Mutations in a minibinder against the ribonuclease VapC

The target is the bacterial ribonuclease VapC.

Target sequence: MTSRSLLSAPRRPSHSDDRLTPRAVNVLVHAHRRDAPDHPKHRKWLEATLGADSAYGVSDLVLSGFLRVVTHPRVFREPTPLESALAFVHEVRDRPNAVEIVPGPRHWEIFTRLCRECGVRGNLVPDAWLAALAVESGCEWVTTDRDFARFPGLRWGHPLQAGLRPS

Starting binder sequence: MVKVELYEDLEKATYRFDMYDEDTGEEVIVRALPSDIFDTFFYTVDRDGKQMYASRNIKNDDDIVEEFLDYLLDLLFN

Structure prediction before any mutation:
Amino acid sequence: MTSRSLLSAPRRPSHSDDRLTPRAVNVLVHAHRRDAPDHPKHRKWLEATLGADSAYGVSDLVLSGFLRVVTHPRVFREPTPLESALAFVHEVRDRPNAVEIVPGPRHWEIFTRLCRECGVRGNLVPDAWLAALAVESGCEWVTTDRDFARFPGLRWGHPLQAGLRPS
Amino acid sequence: MVKVELYEDLEKATYRFDMYDEDTGEEVIVRALPSDIFDTFFYTVDRDGKQMYASRNIKNDDDIVEEFLDYLLDLLFN
């Protein structure tokens, strides 16, 4: 373990849009962890998605990120036990209406086009890669990260702001 | 003025920010887990006996720890 002391920064006025906005992994964390913000609403959204007749997309990359986060002993005072985290992942992953989302034959072309068209560089490259997954598959990308609004051809929505439509 | 102690554990790929506001006496602990794949810090904030989870995308290629710290200072103490 390496420790460093850092000098403090001067205090600044609050900014109204400082709210923490989770990514796709975060939607699962919020639905799983009772101590995450808006957990009851995220849980309800997830249960409606799993129980619907329509298909939903599942990325093993996102699920592995979820497992890493919720089980991490250095992040949570009370991490999710591995068995409980795996049970949650299996409930999401193994339903008959779950469709595995992986890069298909057009993914690289879509990905590089998004990078070029949106001036993507550096830390935005992984966002473009994930956006291309959703664009290729035709799935709506469910995230709280407004940065995804920049990608043409991507349908995205916040699970709590874009309520589920009755069928 | 906010004093910050940074603890970096390279083996577990985690950061801990022990933050102390000299003006108010408030102590806040942030435990963070970066993800290269998601270009994100996943983190918890321990404040007033309550732990809250959040995340933040880090978009610049500069020192990502410094950028995240600047974000935390603005979020938690402004």
């Amino acid at each position: 373990m390496t420790s460093r002391s850092l000098l403090s920064a001067p205090r600044r006025p609050s900014h109204s849009d400082d709210r923490l906005t989770p990514r796709a992994v975060n939607v699962l964390v919020h639905a799983h962890r009772r101590d995450a913000p808006d957990h009851p609403k995220h849980r309800k959204w997830l249960e409606a998605t799993l129980g619907a007749d329509s298909a939903y997309g599942v990325s093993d990359l996102v699920l592995s990120g979820f497992l890493r986060v919720v089980t991490h002993p250095r992040v949570f005072r009370e991490p999710t036990p591995l068995e409980s985290a795996l049970a949650f992942v299996h409930e999401v992953r193994d339903r008959p209406n779950a469709v595995e989302i992986v890069p298909g034959p057009r993914h690289w072309e879509i990905f590089t086009r998004l990078c070029r068209e949106c001036g993507v560089r550096g830390n935005l490259v992984p966002d473009a890669w994930l956006a291309a997954l959703a664009v290729e598959s035709g799935c709506e990308w469910v995230t709280t990260d407004r940065d995804f609004a920049r990608f043409p051809g991507l349908r995205w929505g916040h699970p709590l702001q874009a309520g589920l439509r009755p069928s | 003025m906010v004093k910050v102690e940074l603890y970096e554990d390279l083996e577990k790929a985690t950061y801990r920010f022990d933050m102390y506001d000299e003006d108010t006496g408030e102590e806040v602990i942030v435990r963070a887990l970066p993800s290269d794949i998601f270009d994100t810090f996943f983190y918890t904030v321990d404040r007033d006996g309550k732990q809250m989870y959040a995340s933040r995308n880090i978009k610049n290629d500069d020192d990502i720890v410094e950028e995240f710290l600047d974000y935390l200072l603005d979020l938690l103490f402004n």

All structures and outcomes are computed rather than measured, with each change in binding reflecting how a structure prediction model scores that variant's interface.

The first candidate has aspartate in place of Leu75, a residue of the binder's helix that only grazes target Asp18. The modelled interaction gets weaker. The model cannot place this binder reliably, and so marginal a contact does not explain the loss.

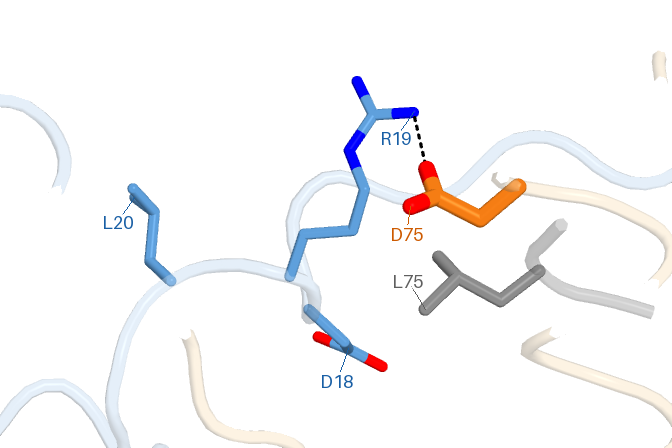
Aspartate in place of Leu75 near target Asp18, Arg19 and Leu20, with the old side chain gray, the new one orange and target residues blue. Here and below, any dashes link polar atoms that lie close in one sampled model; some don't hold up in repeat predictions, and the text doesn't count them.

Threonine is tried in place of binder Asp23, a loop residue in faint contact with target Arg11. This candidate is inferior by the score. Its position on the target is uncertain; removing a negative charge near the arginine may cost some attraction.

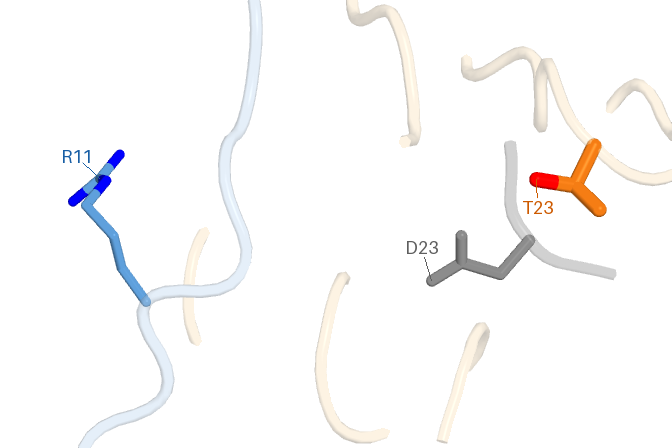
Threonine in place of Asp23, with target Arg11.

Glutamate goes in place of Phe77 in the binder's helix, where the backbone hydrogen-bonds to target Arg11. The binder is predicted to bind more weakly. No dependable arrangement emerges, perhaps because a charge replacing a large hydrophobic ring unsettles the helix's packing.

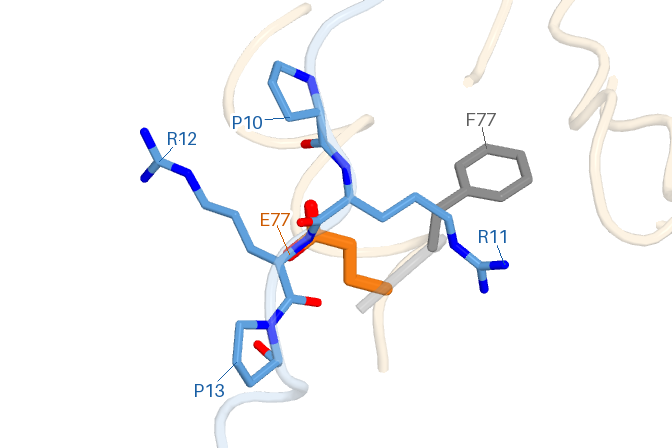
Glutamate in place of Phe77, overlaid on the earlier pose beside target Pro10 to Pro13.

Another candidate carries phenylalanine in place of Tyr53, which from the binder's fifth strand hydrogen-bonds to target Asn26 and lies against Val29, His30, Val69 and Phe76. The modelled interface deteriorates. The new contacts are unresolved, but only the hydroxyl is removed, suggesting that it contributes here.

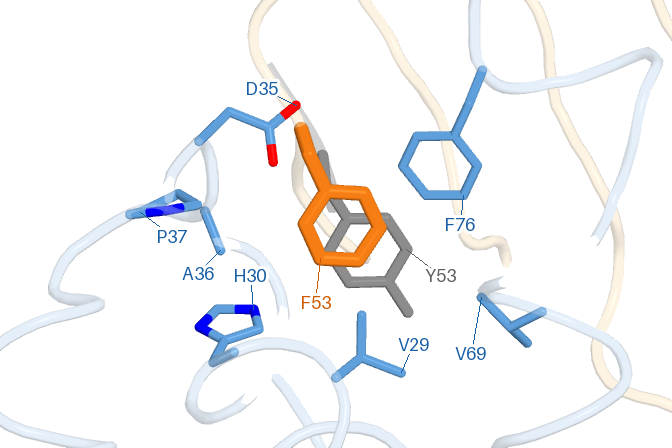
Phenylalanine in place of Tyr53, among target Val29, His30, Val69 and Phe76.

Leucine is put in place of binder Asp61, a loop residue hydrogen-bonded to the backbone of target Asn123. By the model, this candidate is less likely to bind. It has no settled placement, and leucine's inability to form a side-chain hydrogen bond is a plausible cause.

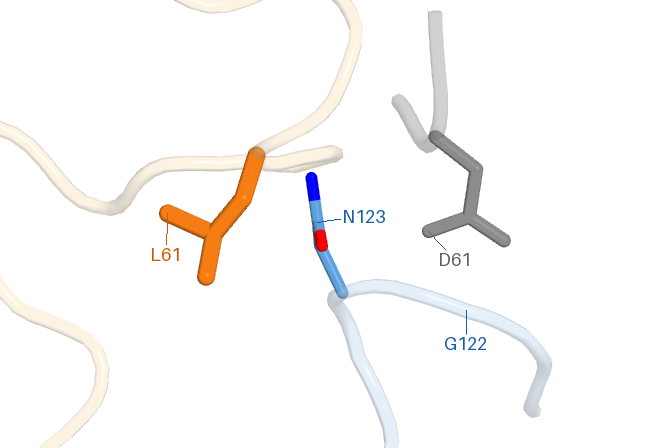
Leucine in place of Asp61, overlaid on the earlier pose near target Gly122 and Asn123.

Isoleucine in place of Gln51 alters a fifth-strand binder residue that rests on target Arg77 and hydrogen-bonds to the backbone of Val75 and Arg77. The modelled interaction weakens. The complex is poorly defined; this exposed target backbone probably suits a flexible amide better than a branched hydrocarbon.

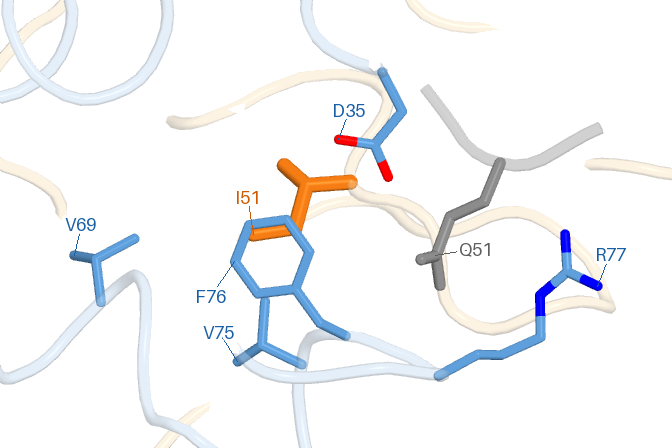
Isoleucine in place of Gln51, overlaid on the earlier pose with target Val75, Phe76 and Arg77.

Still on the starting design, asparagine goes in place of Asp39, a fourth-strand residue that touches target Asn123. This candidate is predicted to bind far more tightly and becomes the best design so far. Asn39 keeps the contact and adds a hydrogen bond to the backbone of Asn123. The amide can donate hydrogen bonds, unlike the carboxylate, and may also relieve repulsion from nearby target Asp127. Elsewhere, binder Met52 gains contact with target Asp35, while a few contacts lapse, including the hydrogen bond from binder Asn57 to target Arg23.

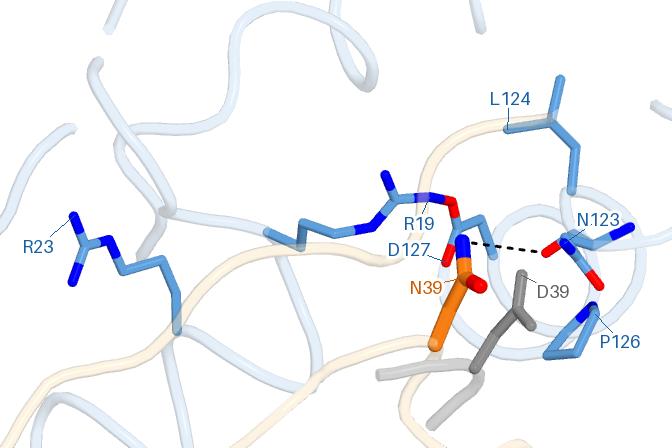
Asparagine in place of Asp39, with target Arg23, Asn123 and Asp127.

With Asn39 carried forward, valine is tried in place of binder Gln51, which contacts target Phe76 and Arg77 and bonds to the backbone of Val75 and Arg77. The result is far inferior by the score. No reliable complex is predicted, and valine, like isoleucine, presumably lacks the reach and polarity this loop calls for.

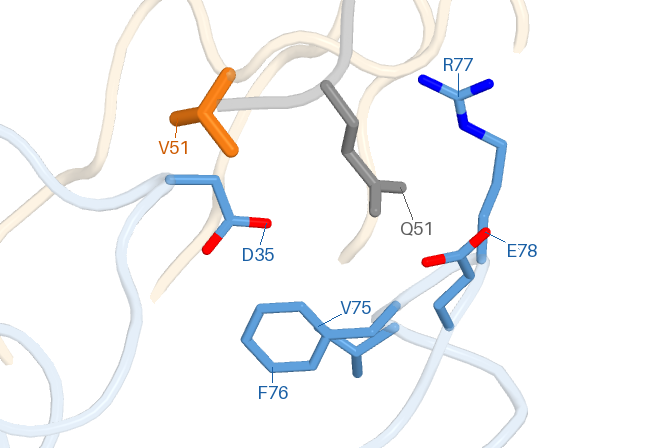
Valine in place of Gln51, overlaid on the earlier pose beside target Val75 to Glu78.

One candidate combines isoleucine in place of Phe38 with serine in place of Asn39. The binder's loop phenylalanine nestles against target Val25, Leu61, Val62 and Gly65, and its asparagine bonds to target Asn123. The modelled interface deteriorates sharply, leaving the binder's position uncertain. Isoleucine may underfill the hydrophobic patch and serine may fall short of the backbone, but their effects cannot be separated.

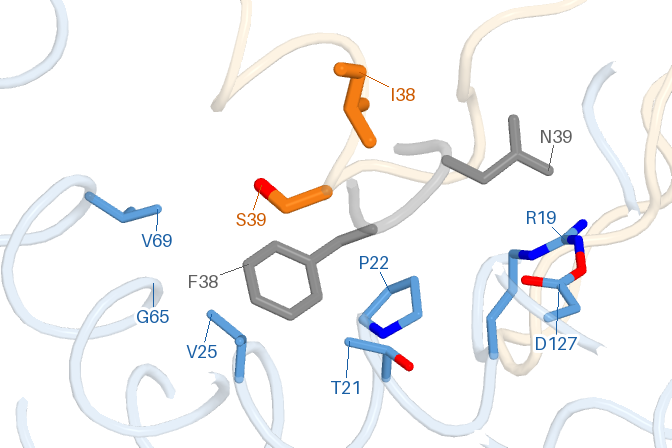
Isoleucine in place of Phe38 and serine in place of Asn39, overlaid on the earlier pose near target Val25, Gly65 and Asp127.

Threonine is put in place of binder Tyr53, which now hydrogen-bonds to target Asn26, contacts Val29, His30, Ala36 and Phe76, and pairs with the backbone of Asp35. The modelled interaction gets much weaker. The binder shifts, and Thr53 gains contact with target Arg33 and another hydrogen bond to Asp35 but loses Asn26, Val29 and His30. Together with the phenylalanine result, this suggests that both the ring and its hydroxyl are useful.

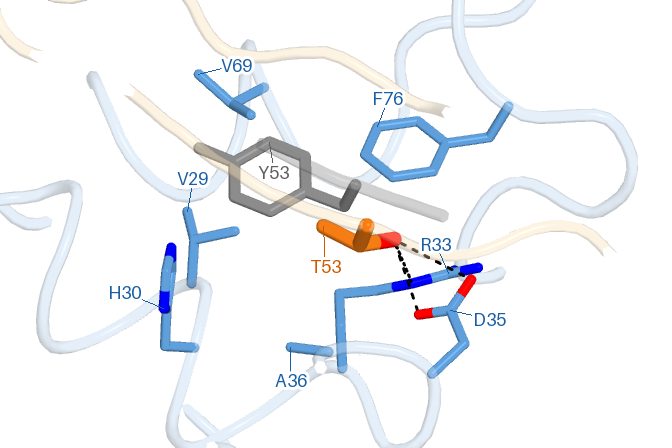
Threonine in place of Tyr53, with target Val29, His30, Arg33 and Asp35.

Two mutations come together on the binder's fifth strand: tyrosine in place of Gln51, which holds the target loop from Val75 to Arg77, and threonine in place of Ser55, which hydrogen-bonds to target Asn26. The model makes this candidate much less likely to bind. Tyr51 keeps the bond to Arg77 but not to Val75, Thr55 merely touches Asn26, and binder Met52 leaves target Asp35. The lost hydrogen bonds may matter, though either mutation could be responsible.

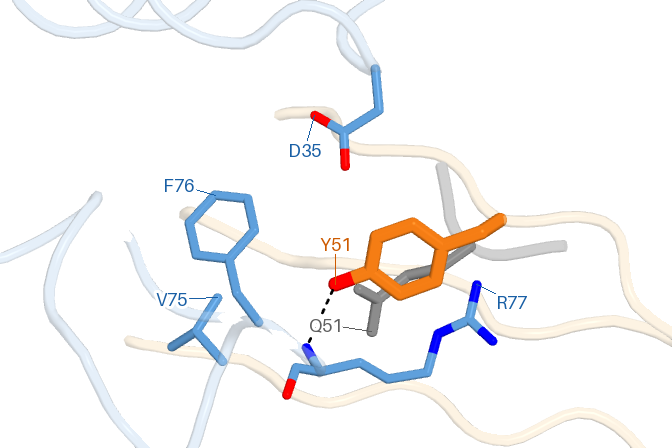
Tyrosine in place of Gln51 near target Val75 to Arg77, with the old binder overlaid on the new pose.

Leucine goes in place of Thr44 on the binder's fourth strand, which contacts target Val75 and Phe76 and hydrogen-bonds to the Val75 backbone. Predicted binding is far weaker. The model finds no trustworthy fit, possibly because leucine adds bulk while removing the hydroxyl.

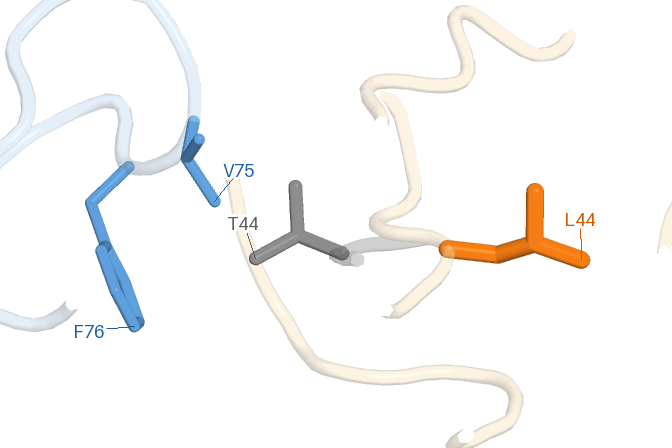
Leucine in place of Thr44, overlaid on the earlier pose with target Val75 and Phe76.

Tryptophan in place of Leu33 changes a third-strand binder residue seated among target Arg68, Val69, His72 and Val75. By the score, this candidate is greatly inferior. Its contacts cannot be assigned with confidence, but the indole is probably too large for the space.

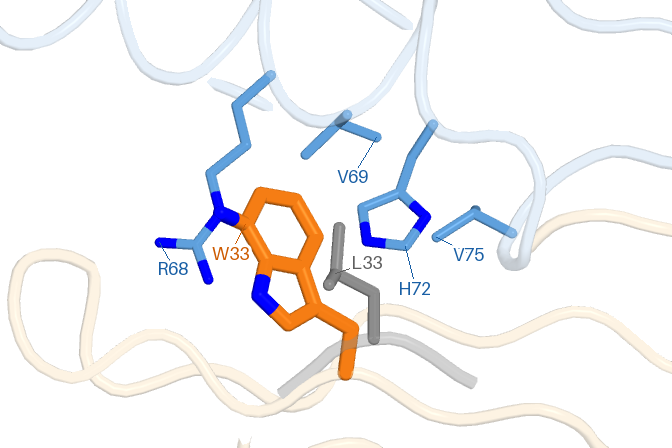
Tryptophan in place of Leu33, among target Arg68, Val69, His72 and Val75.

Glutamate is tried in place of binder Lys12, a loop residue lying against target Arg74. The modelled interface improves, and this becomes the best design so far. Glu12 touches both His72 and Arg74 of the target, and although no salt bridge appears, an acid likely suits this basic spot better than lysine. Binder Leu33 loses target Val69, and binder Gln51 loses its bond to target Val75, so that bond appears dispensable.

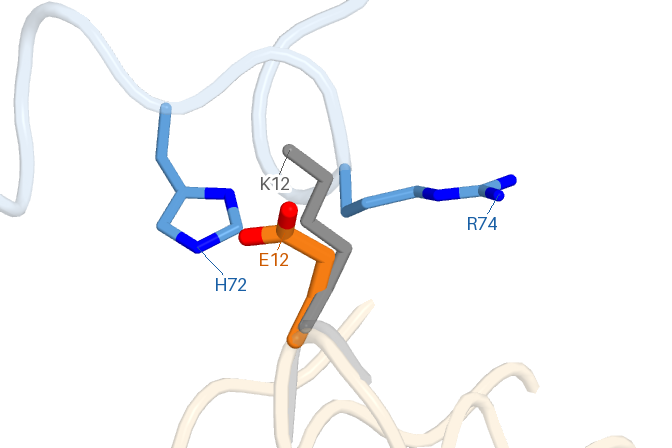
Glutamate in place of Lys12 beside target His72 and Arg74, with the old binder overlaid on the new pose.

On the binder carrying Glu12 and Asn39, tyrosine goes in place of Arg56, a fifth-strand residue with no consistent target contact. The score is essentially unchanged, and the mutation is not kept. Tyr56 makes no lasting contact either, which may explain the indifference, although the binder shifts and trades some contacts elsewhere.

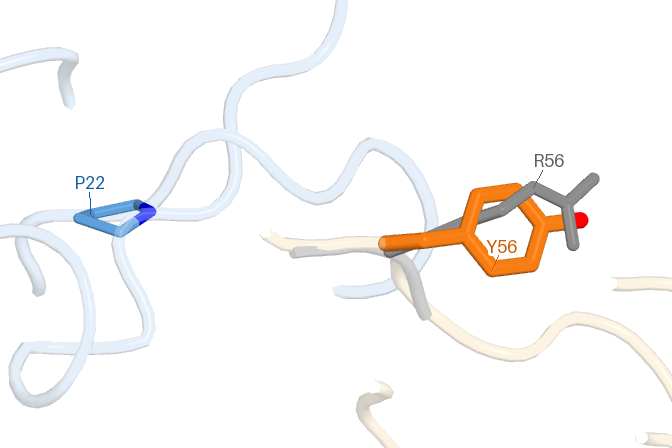
Tyrosine in place of Arg56, with target Pro22.

Glycine is put in place of binder Asn39, which in the best design so far hydrogen-bonds to target Asn123 and Asp127 and, through its backbone, to Arg23. The modelled interaction becomes far weaker. No clear binding arrangement remains, plausibly because glycine removes the amide and loosens the strand.

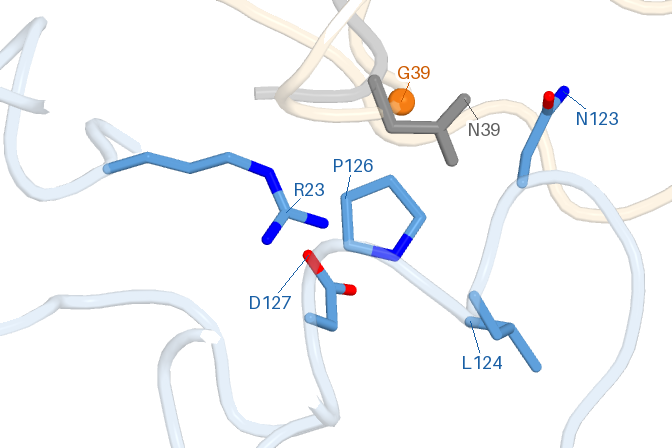
Glycine in place of Asn39, with target Arg23, Asn123 and Asp127.

A further candidate pairs tyrosine in place of Pro34, a third-strand binder residue that brushes target Arg68, with aspartate in place of Leu75, which now has no persistent target contact. It is superior by the score, and both mutations are kept. Tyr34 only skims target Arg68 and Asn123, and Asp75 makes no stable contact. The binder shifts so that its Asp9 presses against target Arg74 and its Thr14 hydrogen-bonds to it, while its Glu12 leaves target His72 and Arg74 and its Leu33 exchanges target Val75 for Val69. The gain may come from this repositioning. Asp75 alone was unfavorable in the starting design, but neither mutation is isolated in this setting.

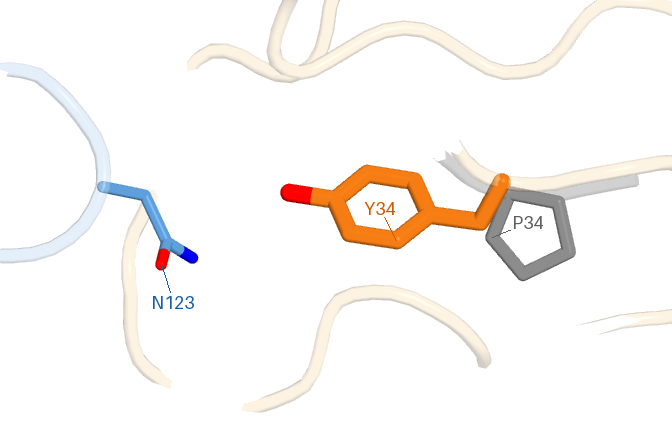
Tyrosine in place of Pro34, with target Asn123.

The best design overall carries Glu12, Tyr34, Asn39 and Asp75. It is predicted to bind far more tightly than the starting design, and its interface is modelled with confidence.

Final binder sequence: MVKVELYEDLEEATYRFDMYDEDTGEEVIVRALYSDIFNTFFYTVDRDGKQMYASRNIKNDDDIVEEFLDYLLDDLFN

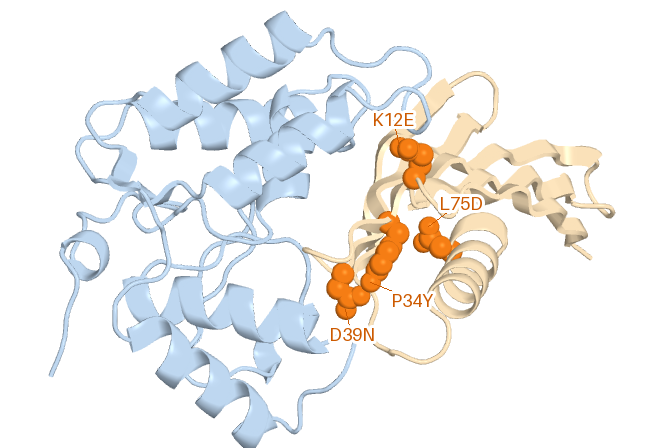
The whole final complex, with the target pale blue, the binder pale orange and side chains that differ from the start as orange spheres.

The predictions favor a binder with a closely fitted hydrophobic center. Its Phe38 covers target Val25, Leu61, Val62 and Leu130, flanked by its Ile37 and Phe42, and a medium-sized leucine at position 33 fits against target Arg68, Val69 and His72. Tyrosine is preferred at binder position 53, against target Val29, His30 and Phe76, even though its hydrogen bond to target Asn26 is absent from the final model.

Around this center, the predictions favor neutral hydrogen-bonding side chains: above all binder Asn39 at the backbone of target Asn123, along with binder Thr44 and Gln51 at the backbone of target Val75 and Arg77, and binder Ser55 at target Asn26. Complementary charges line the edge, where binder Asp9, Asp46, Asp61 and Lys59 pair with target Arg74, Arg77, Arg121 and Asp147, respectively. By the model, a binder should avoid aspartate or glycine at position 39, aliphatic side chains at 44, 51 and 61, tryptophan at 33, phenylalanine or threonine at 53, and lysine at 12 beside target Arg74.